Client: A phenylalanine on one of the target's helices catches my eye, with several binder side chains gathered around it. The target is an N-acetyltransferase domain-containing protein from [Eubacterium] siraeum, and the design is an 80-residue minibinder.

Target sequence: MAEPVTARQNAIYDCTHIYLDAFDKKGPIGDLHSEAVAEYLERFTKTENCFMYTLIEKDVIVGFLTACEIPGILSRNIKIDTVAIAPEYQNKGYGTVMMNKFFNLFENAVFS

Starting binder: MSEEEKLIVKIAAEYFKDGGKPQRIVTMTISYLDDDGNPIELLDITITAYDEKEAKEAKKVLEEFAPKIVKKFAEELEKQ

In silico complex, binder last:
Amino acid sequence: MAEPVTARQNAIYDCTHIYLDAFDKKGPIGDLHSEAVAEYLERFTKTENCFMYTLIEKDVIVGFLTACEIPGILSRNIKIDTVAIAPEYQNKGYGTVMMNKFFNLFENAVFS
Amino acid sequence: MSEEEKLIVKIAAEYFKDGGKPQRIVTMTISYLDDDGNPIELLDITITAYDEKEAKEAKKVLEEFAPKIVKKFAEELEKQ
Repeated sequence: MAEPVTARQNAIYDCTHIYLDAFDKKGPIGDLHSEAVAEYLERFTKTENCFMYTLIEKDVIVGFLTACEIPGILSRNIKIDTVAIAPEYQNKGYGTVMMNKFFNLFENAVFS
Repeated sequence: MSEEEKLIVKIAAEYFKDGGKPQRIVTMTISYLDDDGNPIELLDITITAYDEKEAKEAKKVLEEFAPKIVKKFAEELEKQ
């Protein structure tokens, strides 16, 4: 098993593909939809307190999630914006596995 | 009242259909009741789900995670 890994540029391309396949290939601006998705994903890798986590099985990215932490006065606020699993891996529990792994990492960070 | 009994967990799913793209928001909030009975938020997790199936999965994950994180909050409060 690979631990969740901060995405690299190559992962942006694969995750864009997963997003489009999972959520409908039609976009609001046609051919530019894939570029918009890629920029959205890249922003999560470049923005402080934002993350794109990937789930990898046998060297293949099977899914990803995007999240940001927004500080509150006394609270920690975690916003998970997208959870996506490639269609061929759907309905096999990978979404649950990915979210559980993310929350386990978060649990440790909250009490540090 | 024990420190654990002062911790309140709320998990909810909400659906928006009208006026645009459908989306579901699944939330978990953990709050602490102070001596005056006022809730003080300690943790808020929000998950945007694409459809009802994903929302149900997210809610189930949060329901399973909640006891673990509540126990950790209670342990930290008891150290004080």

Consultant: That is the target's Phe103. The binder lays its first helix against that helix, while its third strand pairs with the target strand running from Arg76 to Ile80. Every structure and outcome here comes from a model's predictions, with no experimental check. Each mutant is compared with the incumbent, the best design up to that point.

Client: What does E64K do, in the binder's helix?

Consultant: It is predicted to impair binding severely. Glu64 has no steady contact with the target, yet with lysine the model cannot place the binder with any confidence. The charge reversal may matter, but no lost contact explains the result.

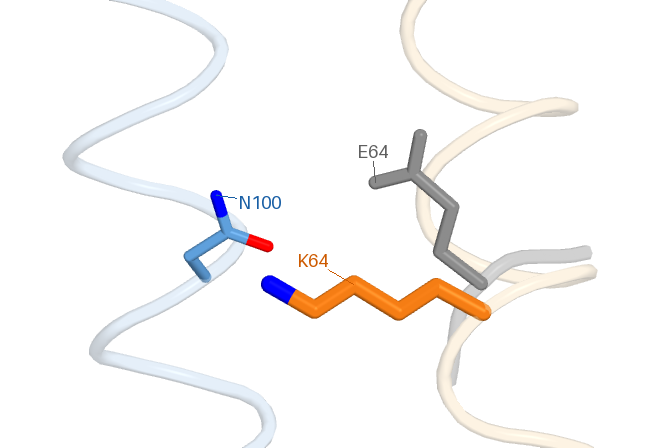
E64K near the target's Asn100, with the old side chain in gray, the new one in orange and the target in blue. Throughout, dashed lines are the polar contacts of just the one model drawn; the text counts only contacts that most of the models share.

Client: And K68R, a turn further along?

Consultant: That comes out ahead in the prediction. Lys68 only grazes the target's Asn104 and Glu107, whereas arginine hydrogen-bonds to Asn104 and forms a salt bridge with Glu107. Its broad guanidinium group probably lets it serve both partners at once. This mutant becomes the incumbent.

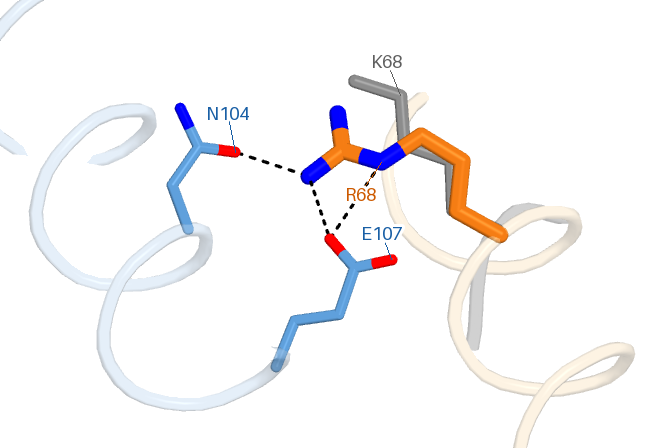
K68R with the target's Asn104 and Glu107.

Client: What about D44N, in the binder's strand?

Consultant: The swap is computed to be favorable, and it is carried forward alongside K68R. Asparagine keeps the backbone hydrogen bonds to the target's Arg76 and Ile78, though it loses the aspartate's packing against Asn77. Elsewhere, the binder's Phe73 gains the target's Val110 while Lys72 leaves Phe111. Removing a charge beside the paired strands may help, but the contacts give no clear reason.

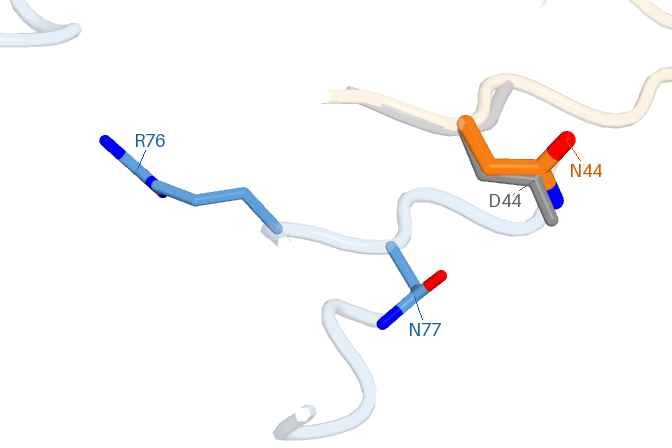
D44N with the target's Arg76 and Asn77.

Client: How does its neighbor fare with L43V?

Consultant: It is predicted to destabilize the complex. Leu43 lies against the target's Arg76 and Phe106, and valine reaches only Phe106. Among other shifts, the binder's Ile45 loses the target's Ile78, and Ile47 loses Phe103. Valine suits a strand, but it seems too short to fill this space. Leucine stays.

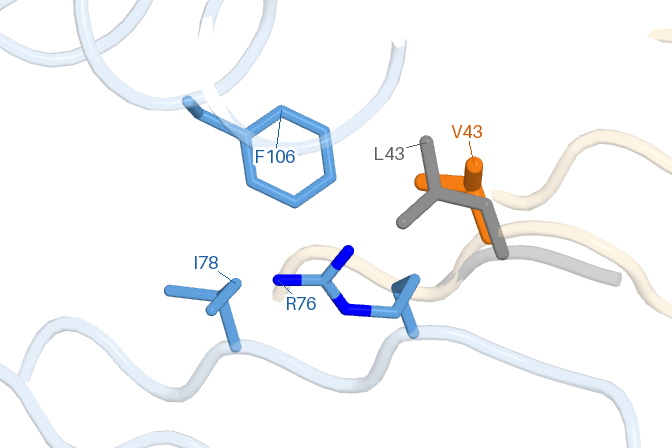
L43V with the target's Arg76, Ile78 and Phe106.

Client: Suppose the strand takes T46E.

Consultant: The prediction is essentially unchanged, so the incumbent stands. Either residue makes backbone hydrogen bonds to the target's Ile78 and Ile80. Glutamate also rests against Lys79, but without a salt bridge. The backbone appears to do the work here.

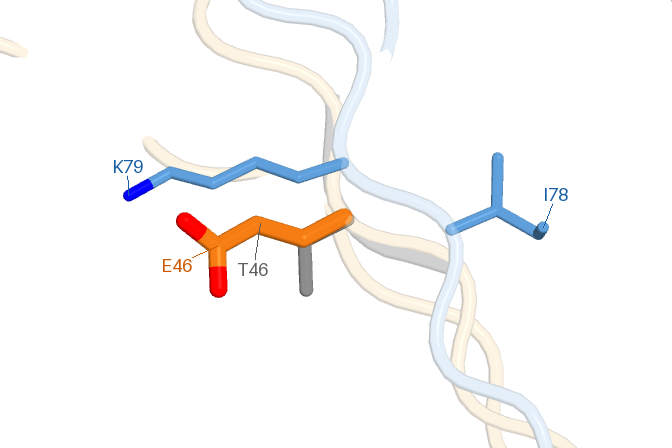
T46E with the target's Ile78 and Lys79.

Client: Back in the binder's helix, what of K72R?

Consultant: This one comes out behind in the prediction. Lys72 packs against the target's Glu107; arginine adds a salt bridge there, touches Phe111 and hydrogen-bonds to its backbone. However, the binder's Phe65 and Ile69 lose the target's Phe106, and Phe73 loses Val110, as Ile69 turns to Glu107 and Phe111. The new polar bonds may not repay the lost hydrophobic packing.

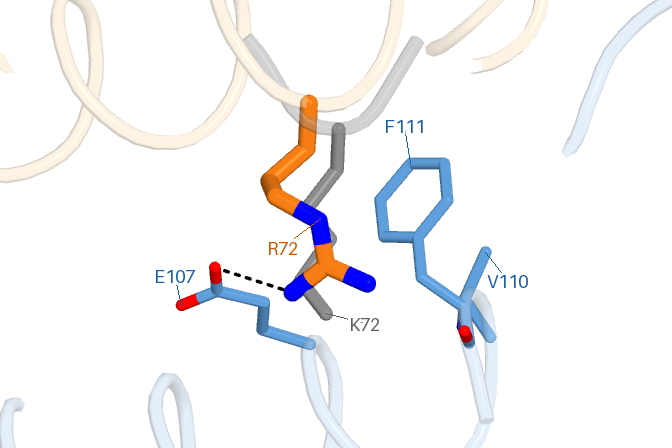
K72R with the target's Glu107, Val110 and Phe111.

Client: And K60E, earlier in that helix?

Consultant: It is computed to be unfavorable. Neither residue touches the target steadily, yet the binder's helix gives up the same contacts with the target's Phe106 and Val110 and leans toward Phe111. Any effect is presumably indirect. Since a remote swap also produces this shift, it needs cautious reading wherever it appears.

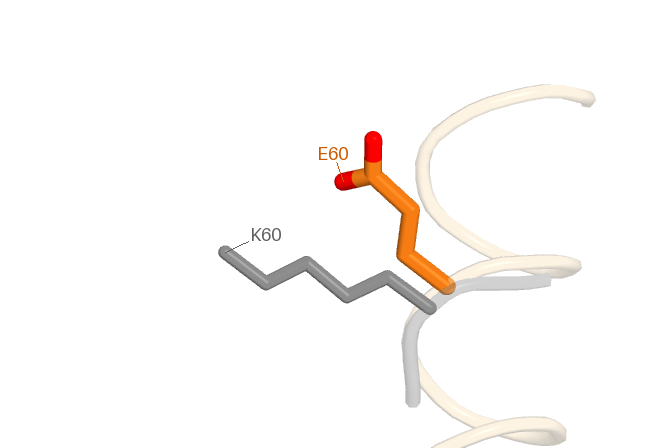
K60E, with no target residue near enough to be drawn.

Client: What happens with T48K, in the strand?

Consultant: Predicted binding stays about level, and threonine is retained. The backbone hydrogen bond to the target's Ile80 persists, and lysine adds packing and a salt bridge with Asp81. An exposed ion pair competes with water and restrains a flexible side chain, which could cancel its benefit.

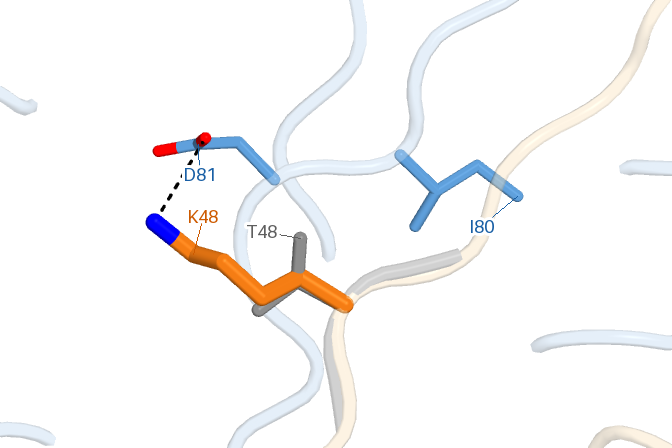
T48K with the target's Ile80 and Asp81.

Client: Is anything different with L42M, toward the start of the strand?

Consultant: The model predicts that it impairs binding. Both residues make the same backbone hydrogen bond to the target's Arg76. The binder's Asn44 gains a hydrogen bond to the target's Asn77, but the helix again loses its hold on Phe106 and Val110. Nothing at position 42 itself accounts for the decline.

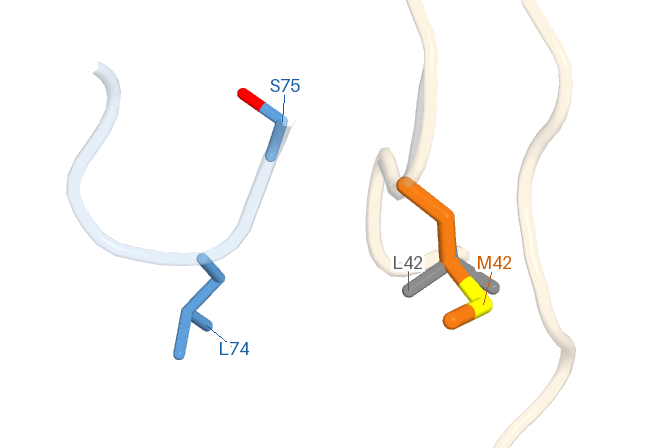
L42M with the target's Leu74 and Ser75.

Client: What about E76I, near the end of the binder's helix?

Consultant: The prediction puts it behind the incumbent. Isoleucine packs against the target's Phe111, just as glutamate does. The binder's Ile69 and Lys72 also gather on Phe111, while helix contacts with Phe106 and Val110 disappear. A greasier side chain evidently earns nothing by touching this ring, perhaps because the spot is largely exposed.

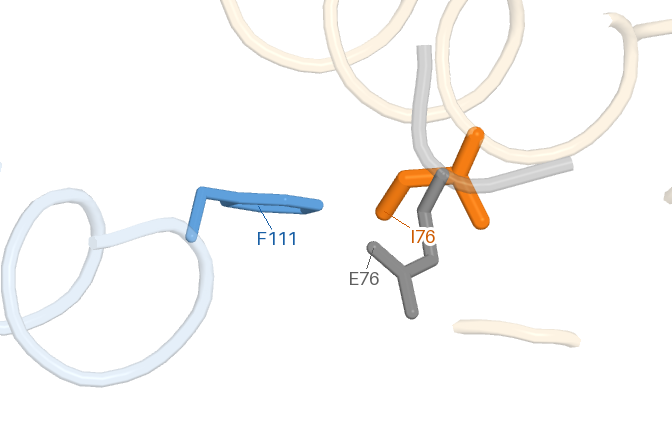
E76I with the target's Phe111.

Client: And F73Y, a turn before it?

Consultant: That is computed to be roughly neutral, so phenylalanine stays. Both rings lie against the target's Val110 and Phe111. The added hydroxyl seems to be accommodated, but it finds no hydrogen-bond partner on the target.

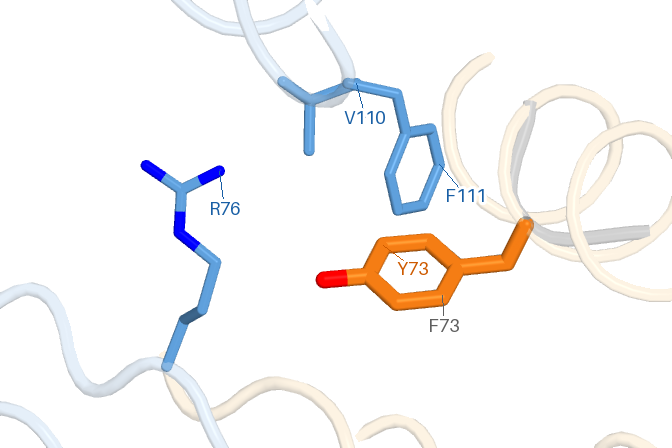
F73Y with the target's Arg76, Val110 and Phe111.

Client: Returning to the strand, how does T48Y do?

Consultant: Tyrosine there is predicted to destabilize the complex. It keeps threonine's backbone bond to the target's Ile80 and adds packing on Lys79 and Asp81. Despite some gains elsewhere, the binder's Ile45 loses the target's Ile78, and Phe65 and Ile69 lose Phe106. Since flexible lysine is tolerated, the rigid ring may be what disturbs the fit.

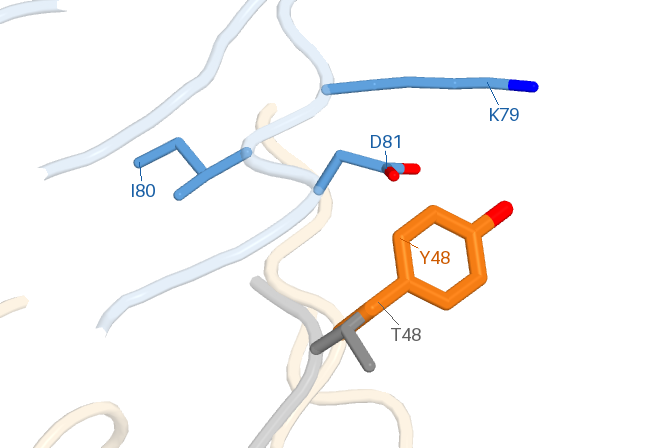
T48Y with the target's Lys79, Ile80 and Asp81.

Client: What does E57D do, early in the binder's helix?

Consultant: It leaves the prediction about where it is, and the incumbent holds. Both acids merely brush the target's Thr96 and Met99. The hydrogen bond from the binder's Lys53 to the target's Asn91 disappears, which suggests that bond contributes little.

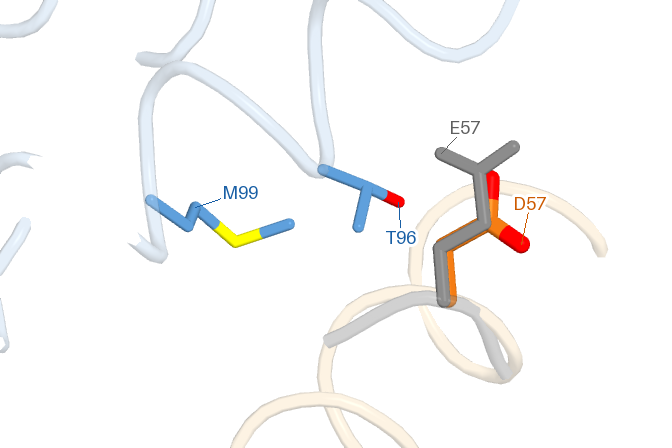
E57D with the target's Thr96 and Met99.

Client: How about K72Y?

Consultant: It comes out far behind in the prediction. Tyrosine abandons lysine's contact with the target's Glu107 to pack on Phe111 and hydrogen-bond to its backbone. As with arginine, the binder's helix loses Phe106 and Val110. Both bulkier residues may draw it toward Phe111, and tyrosine also removes a positive charge beside Glu107, which could explain its larger penalty.

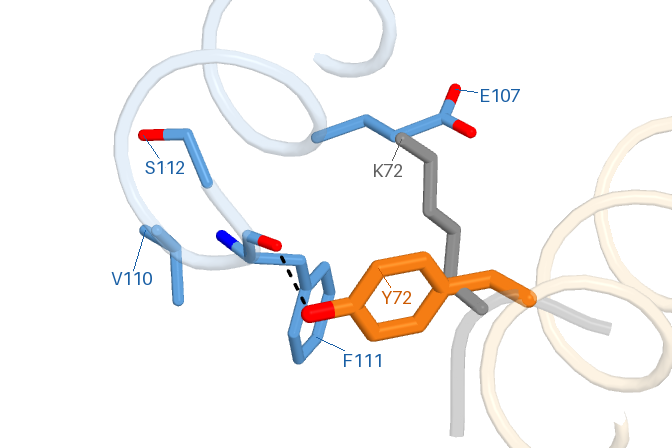
K72Y with the target's Glu107, Val110, Phe111 and Ser112.

Client: And I47M, in the binder's strand?

Consultant: That is computed to be strongly unfavorable. Ile47 fits against the target's Ile80, Met99 and Phe103. Methionine keeps Ile80 and Met99 and reaches Val83, but loses Phe103, while the binder's Phe65 and Ile69 come off Phe106. Both side chains are hydrophobic, so shape is the likely issue: branched isoleucine favors a strand and fills space close to the backbone.

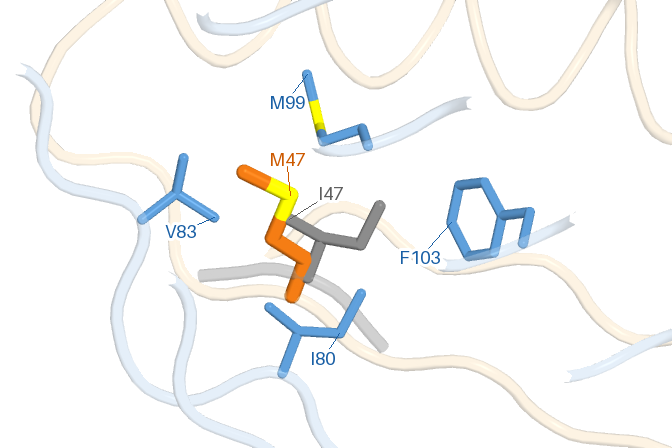
I47M with the target's Ile80, Val83, Met99 and Phe103.

Client: What is the verdict on L62E, in the helix?

Consultant: The complex is predicted to be greatly destabilized. Leu62 packs against the target's Phe103, while glutamate makes no steady contact. The binder's Ile47 also loses Phe103, Ala58 loses Met99, and Phe65 loses Phe106. A carboxylate is costly to bury among nonpolar groups, and it probably disrupts the whole cluster.

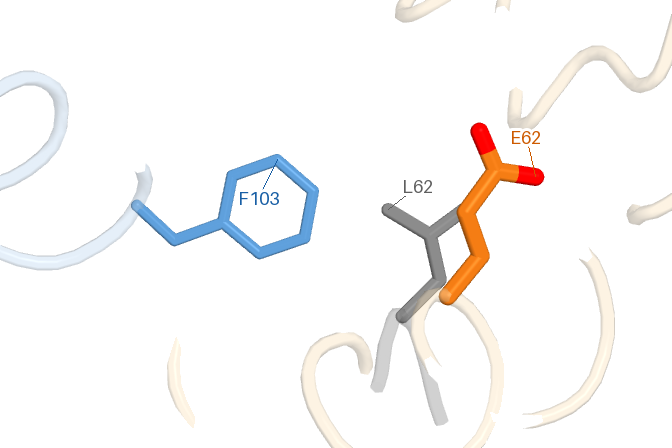
L62E with the target's Phe103.

Client: And R68Y, in the same helix?

Consultant: It is predicted to impair binding sharply. Arginine's hydrogen bond to the target's Asn104 and salt bridge with Glu107 vanish, and tyrosine only skims Asn104. The binder's Ile45, Ile47 and Ala58 also lose the target's Ile78, Phe103 and Met99, respectively. With lysine also predicted to be weaker, this position seems to need both the charge and the hydrogen-bonding reach of arginine.

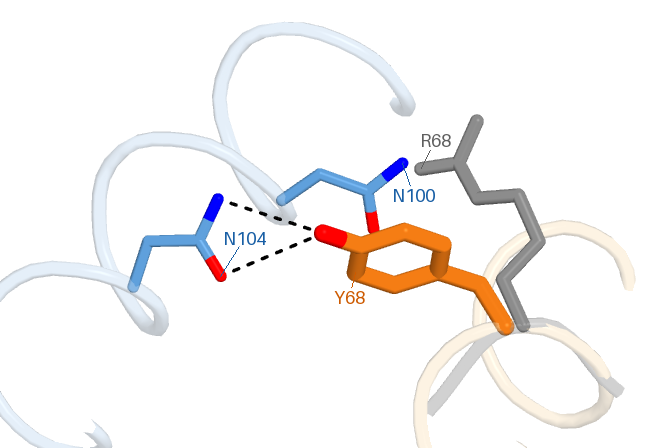
R68Y with the target's Asn100 and Asn104, showing the old binder overlaid on the new pose.

Client: Which design is best overall?

Consultant: The one carrying K68R and D44N. It comes out far ahead of the starting binder in the prediction, with a confidently modelled interface.

Final binder: MSEEEKLIVKIAAEYFKDGGKPQRIVTMTISYLDDDGNPIELLNITITAYDEKEAKEAKKVLEEFAPRIVKKFAEELEKQ

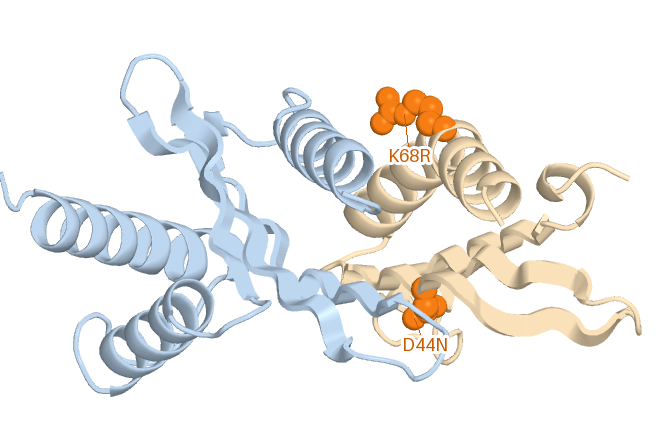
The whole final complex, with the target in pale blue, the binder in pale orange and the side chains changed by K68R and D44N as orange spheres.

Client: So what does this target want from a binder?

Consultant: The predictions favor a paired strand beside a snug hydrophobic cluster. Binder positions 42, 44, 46 and 48 bond through their backbones to the target's Arg76, Ile78 and Ile80. Side chains still count there, with asparagine preferred to aspartate at 44 and leucine to methionine at 42.

The target's Phe103 is best surrounded by nonpolar residues, including the binder's branched Ile47 and Leu62, with Ile45, Val61 and Phe65 alongside. The binder's Leu43, Phe65 and Ile69 cover the target's Phe106, and an aromatic ring at binder position 73 meets Val110 and Phe111. At the polar edge, the predictions favor arginine at binder position 68, engaging the target's Asn104 and Glu107, and lysine at 72.

They disfavor a charge at binder position 62, a shorter side chain at 43, methionine at 47, tyrosine at 48 or 68, bulkier residues at 72 and isoleucine at 76. Reversing the charge at 60 or 64 is also computed to be unfavorable, although neither steadily touches the target. Extra contacts at the rim bring no predicted gain when they cost packing around the target's Phe103 and Phe106.